# A nanobody against ribosome-binding factor A

The surface this nanobody covered ran along one face of a helix, through a short loop and onto a β-strand. It belonged to ribosome-binding factor A from an unclassified actinomycete, and it offered charged side chains, hydrophobic patches and exposed backbone. The structures and the changes in binding described here were all predicted, and none was measured.

The target sequence: MAPDLAVRQEFLKTLEGKLEVAAINNPKAISSWKLSSSLDYVTIMCTEESLSEPLIEHIATSVTRLLGVGKRLNMVDRALRAVTVECLPEAGNSVLLRRVYAVD

The starting nanobody: QVQLQESGGGLVQAGGSLRLSCAASGSTISDNSTGWYRQAPGKQRELVAHSSRSGYARYADSVKGRFTISRDNAKNTVYLQMNSLKPEDTAVYYCNAIVFIPEGVRKRYWGQGTQVTVSS

Numbering runs sequentially along each chain and follows no antibody scheme. On the target, Glu16, Glu20, Ala23 and Ile24 lay in the helix, Pro27 and Ile30 in the loop, and Ser31 through Lys34 in the strand. Each step made one replacement in the best design so far and was compared with that design.

## 1. I98Y

We begin in CDR3, where I98Y made predicted affinity much lower. The binder's Ile98 had rested against the target's Trp33. Tyrosine kept that contact, reached Ala23 and hydrogen-bonded to the backbone of Ile30. The added contacts did not explain the loss, though the ring may have been too bulky between helix and strand.

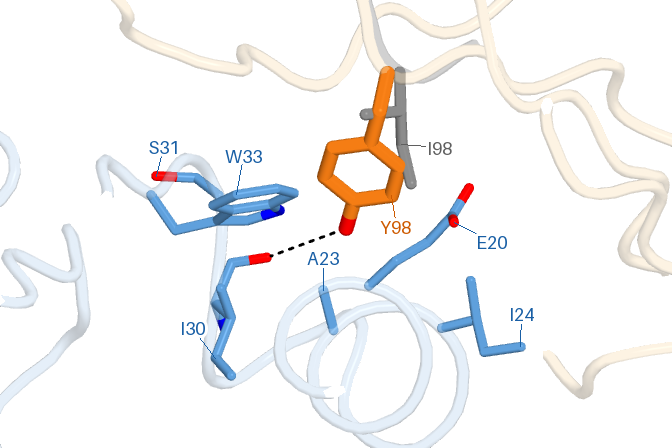
I98Y near the target's Ala23, Ile30 and Trp33, with the old side chain gray, the new one orange and target residues blue. These views use one predicted model apiece and draw its polar contacts as dashes; the text goes by what most predictions agree on, which may be fewer bonds.

## 2. R58Y

R58Y, in CDR2, ranked lower. The binder's Arg58 had only grazed the target's Val21, Ile24 and Asn25, and tyrosine made no lasting contact. That light touch, or the positive charge near an acidic helix, may have been useful.

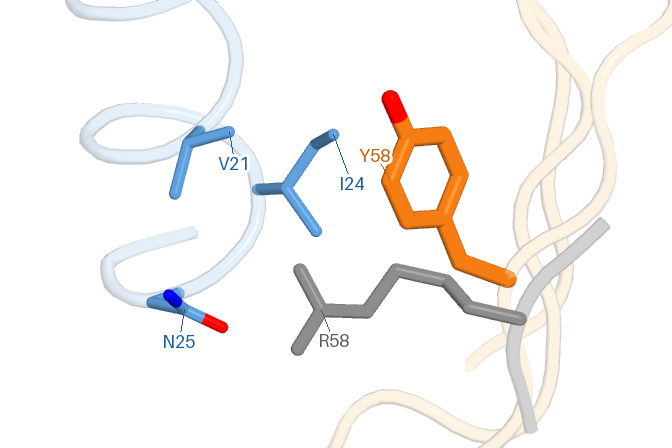
R58Y beside the target's Val21, Ile24 and Asn25.

## 3. S33N

With S33N, in CDR1, the design ranked far lower. The binder's Ser33 had hydrogen-bonded to the target's Glu20, a natural pairing of hydroxyl and carboxylate. Asparagine can also donate hydrogen bonds, but this variant could not be placed reliably on the target, so the cause stayed unclear.

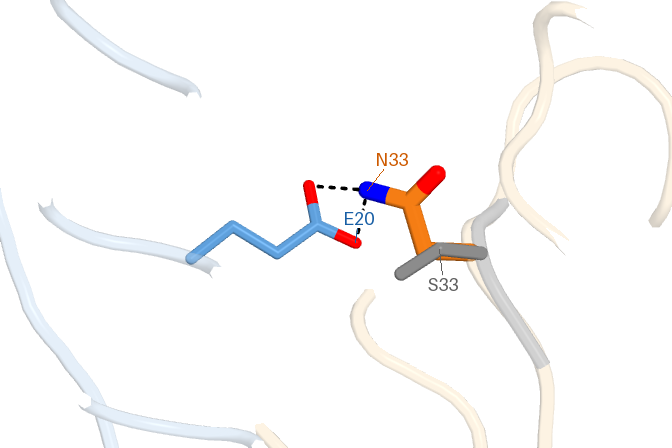
S33N and the target's Glu20.

## 4. R108L

Predicted affinity was lower with R108L, in CDR3. The binder's Arg108 had hydrogen-bonded to the backbone of the target's Ala23 and Ile30 while lying against Pro27 and Ser31. Leucine touched Ala23 and kept the main-chain bond to Ser31, but its side chain has no donors, which probably accounted for the drop. The framework contacts shifted too, with Tyr37 leaving the target's Pro27 and Leu47 leaving Ile24.

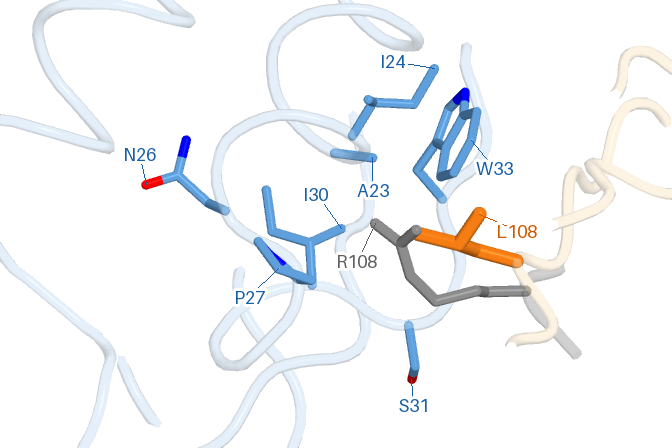
R108L among the target's Ala23, Pro27, Ile30 and Ser31.

## 5. S33H

Back in CDR1, S33H ranked lower. Histidine kept the hydrogen bond to the target's Glu20 and also leaned against it, so no missing contact explained the result. Taken with asparagine, it suggested that the small serine fitted here better than larger donors did.

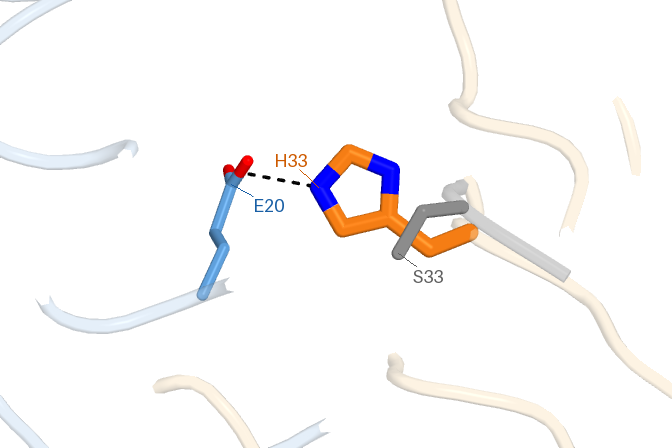
S33H next to the target's Glu20.

## 6. I98P

I98P sent predicted affinity far lower. Where isoleucine had met the target's Trp33, the proline variant gave no trustworthy arrangement to inspect. Proline restricts the backbone and lacks an amide hydrogen, so it may have distorted the base of CDR3.

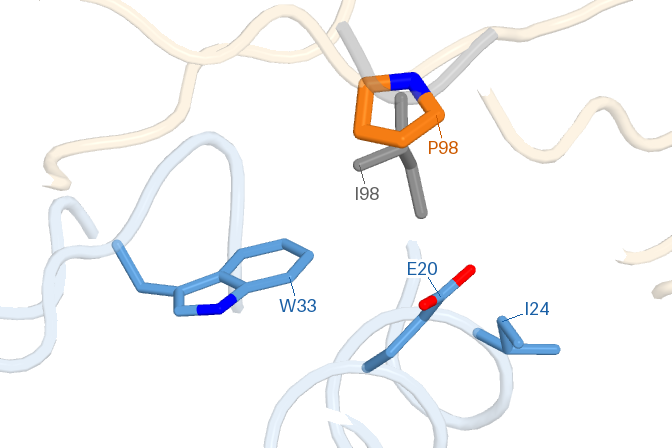
I98P laid onto the earlier design's pose, near the target's Glu20, Ile24 and Trp33.

## 7. K107E

The charge reversal K107E, in CDR3, ranked much lower. The binder's Lys107 had lain against the target's Ser32, and with glutamate the binding geometry became uncertain. No salt bridge had been present to break, so any charge effect was presumably longer in range or internal to the nanobody.

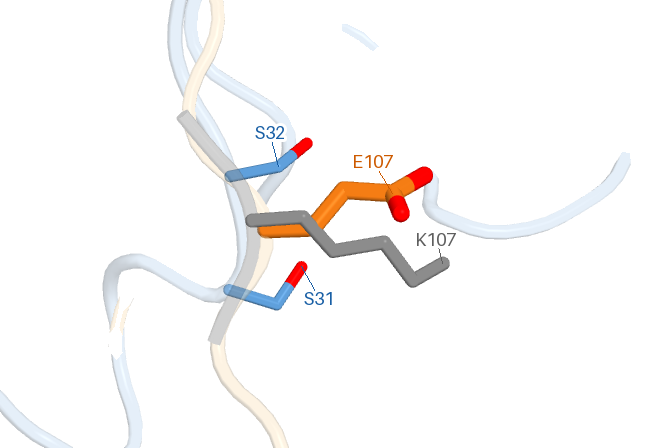
K107E laid onto the earlier design's pose, by the target's Ser31 and Ser32.

## 8. R58S

R58S gave lower predicted affinity. Like tyrosine, serine lost arginine's faint contact with the target's Val21, Ile24 and Asn25. A large and a small neutral residue had now both fallen short, hinting that arginine's reach or charge mattered.

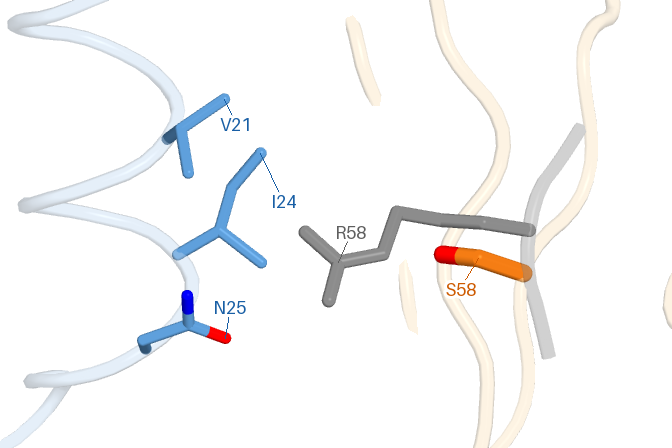
R58S with the target's Val21, Ile24 and Asn25.

## 9. R106H

With R106H, in CDR3, predicted affinity was higher, and this became the best design so far. Histidine kept arginine's main-chain hydrogen bond and side-chain contact with the target's Trp33, but gave up the salt bridge to Glu16. Elsewhere, the binder's Ser33 settled against Glu20, and Ile98 eased away from Trp33.

Why might losing a salt bridge help? Exposed ion pairs often contribute little, because water competes for both partners, and a compact ring may have suited the tryptophan better.

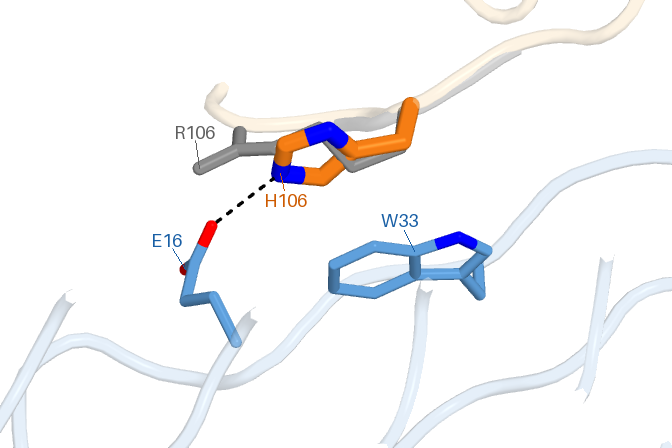
R106H by the target's Glu16 and Trp33.

## 10. H50R

H50R, in CDR2, ranked far lower. The binder's His50 had joined Leu47 against the target's Ile24, and with arginine no dependable complex emerged. A long, charged side chain was probably a poor match for this hydrophobic spot.

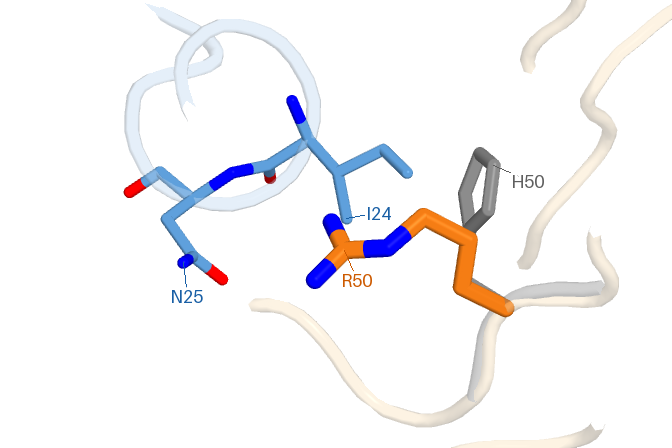
H50R laid onto the earlier design's pose, near the target's Ile24 and Asn25.

## 11. E103D

Predicted affinity was essentially unchanged by E103D, in CDR3, and glutamate stayed. Both residues hydrogen-bonded to the target's Lys34 through their own backbone, which likely made side-chain length unimportant.

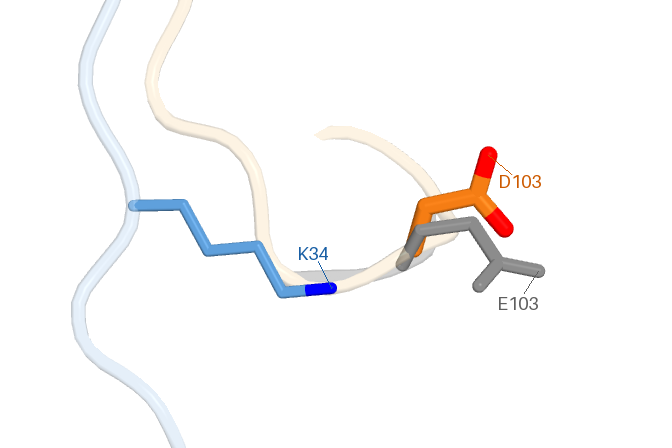
E103D and the target's Lys34.

## 12. D31G

D31G, in CDR1, ranked higher and was carried forward alongside His106. Neither aspartate nor glycine made a steady contact with the target. The difference appeared in CDR2, where the binder's Arg53 now lay against the target's Glu20 and formed a salt bridge with it. Removing the aspartate may have freed that arginine, eased repulsion from the acidic helix or let CDR1 relax.

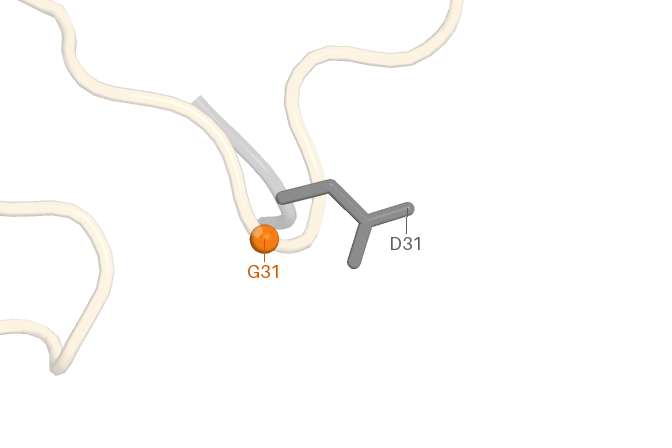
D31G, with no target residue close enough to be drawn.

## 13. K107R

K107R ranked about level, so lysine was retained. Arginine rested against the target's Ser32 just as lysine had. Set beside the glutamate result, this suggested that the position accepted either long, positive side chain.

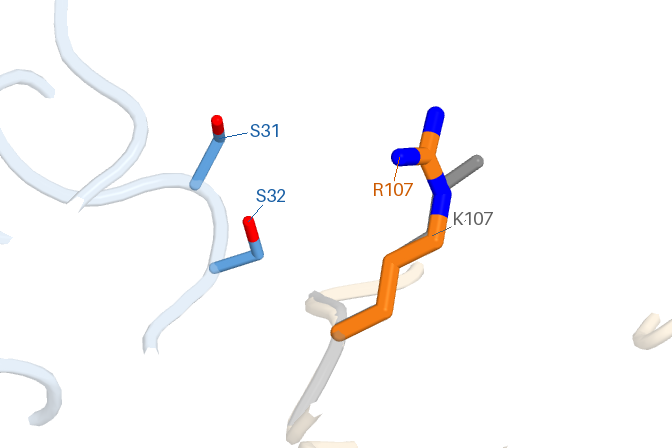
K107R alongside the target's Ser31 and Ser32.

## 14. R53S

R53S, in CDR2, left predicted affinity about the same and was not adopted. The binder's Arg53 had formed salt bridges with the target's Glu16 and Glu20. Serine lost these, kept the bond from its backbone to Glu20 and added one from its hydroxyl, while the binder's Ser33 lost its own bond to that glutamate. Glu20 apparently accepted different arrangements of donors, and the salt bridges alone seemed unlikely to explain the gain from D31G.

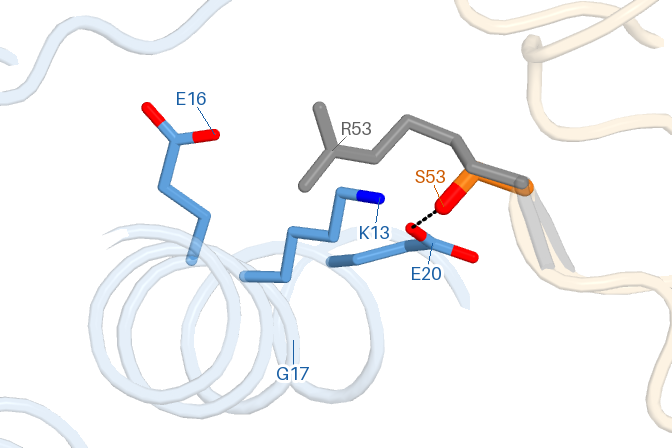
R53S facing the target's Lys13, Glu16, Gly17 and Glu20.

## 15. G104D

G104D, in CDR3, made no real difference to the ranking, and glycine remained. Both residues only brushed the target's Trp33 and Lys34, and the new carboxylate formed no salt bridge with the lysine.

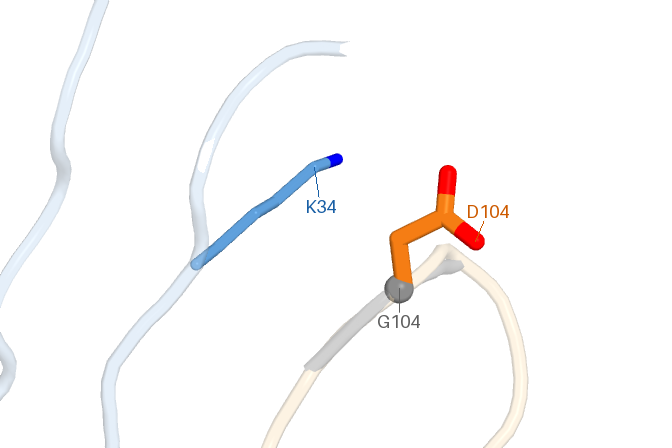
G104D near the target's Lys34.

## 16. I98K

Predicted affinity was far lower with I98K. By now the binder's Ile98 made only glancing contact with the target's Ala23 and Trp33, yet the lysine variant had no convincing position on the target. With tyrosine and proline also costly, isoleucine probably supplied a hydrophobic shape that supported CDR3.

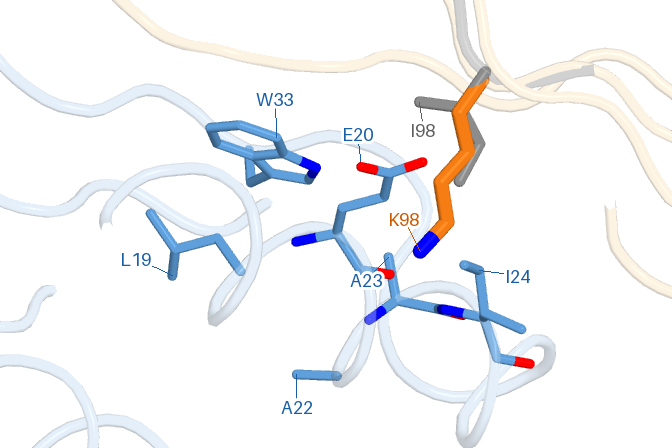
I98K laid onto the earlier design's pose, near the target's Glu20, Ala23, Ile24 and Trp33.

## 17. H106R

H106R, which restored the original residue with Gly31 now present, ranked far lower. Arginine kept the contacts with the target's Trp33 and regained its salt bridge to Glu16. The binder's Arg53, however, lost its salt bridges to Glu16 and Glu20 and its backbone bond to Glu20. The two arginines may have competed for one acidic patch, shifting CDR2 away from the helix.

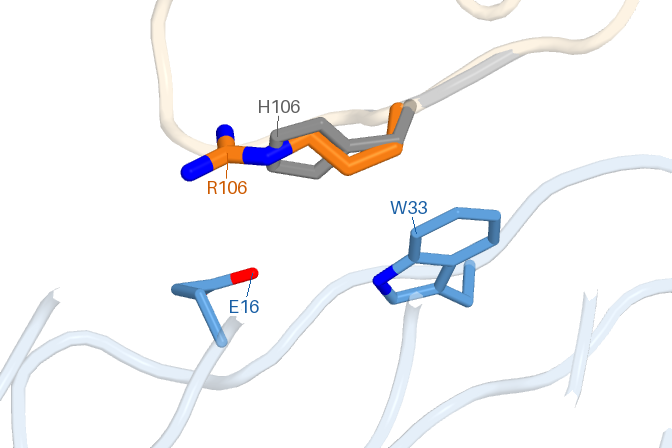
H106R with the target's Glu16 and Trp33.

## 18. H106Y

H106Y resulted in lower predicted affinity. Tyrosine preserved the contacts with the target's Trp33 and also touched and hydrogen-bonded to Glu16, while the binder's Arg53 stopped lying against Glu20. Both longer residues at position 106 had reached Glu16 and trailed histidine, perhaps because they disturbed the fit along the helix.

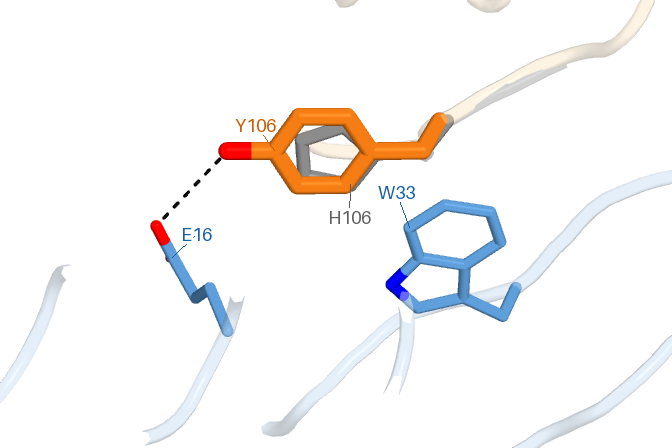
H106Y beside the target's Glu16 and Trp33.

## What the predictions favored

The best design overall carried D31G/R106H. It ranked higher than the starting nanobody, and its interface was predicted with confidence.

Its sequence: QVQLQESGGGLVQAGGSLRLSCAASGSTISGNSTGWYRQAPGKQRELVAHSSRSGYARYADSVKGRFTISRDNAKNTVYLQMNSLKPEDTAVYYCNAIVFIPEGVHKRYWGQGTQVTVSS

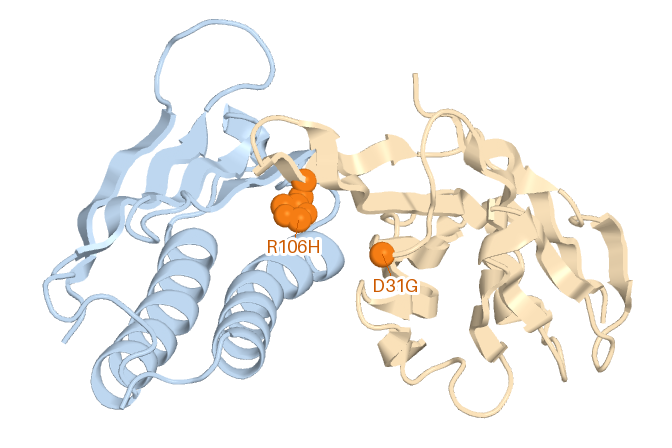
The whole final complex, with the target pale blue, the binder pale orange and the side chains that differ from the start as orange spheres.

Along the target's helix, the predictions favored hydrogen-bond donors around Glu20, with a small serine at binder position 33 and either arginine or serine at 53. Nearby, glycine was preferred to aspartate at 31, and arginine to neutral residues at 58. The target's Ile24 and Pro27 were covered by the binder's Tyr37, Leu47, His50 and Trp110, of which only His50 was varied.

Along the loop and strand, the modelled interface rested on CDR3. The predictions favored Arg108 to bond with exposed target backbone, a compact histidine at 106 against Trp33, lysine or arginine at 107, and isoleucine at 98. Positions 103 and 104 tolerated aspartate.

The choices to avoid, by these predictions, were arginine at 50, glutamate at 107, leucine at 108, larger donors at 33, an aromatic, charged or proline residue at 98, and longer side chains reaching from 106 toward the target's Glu16.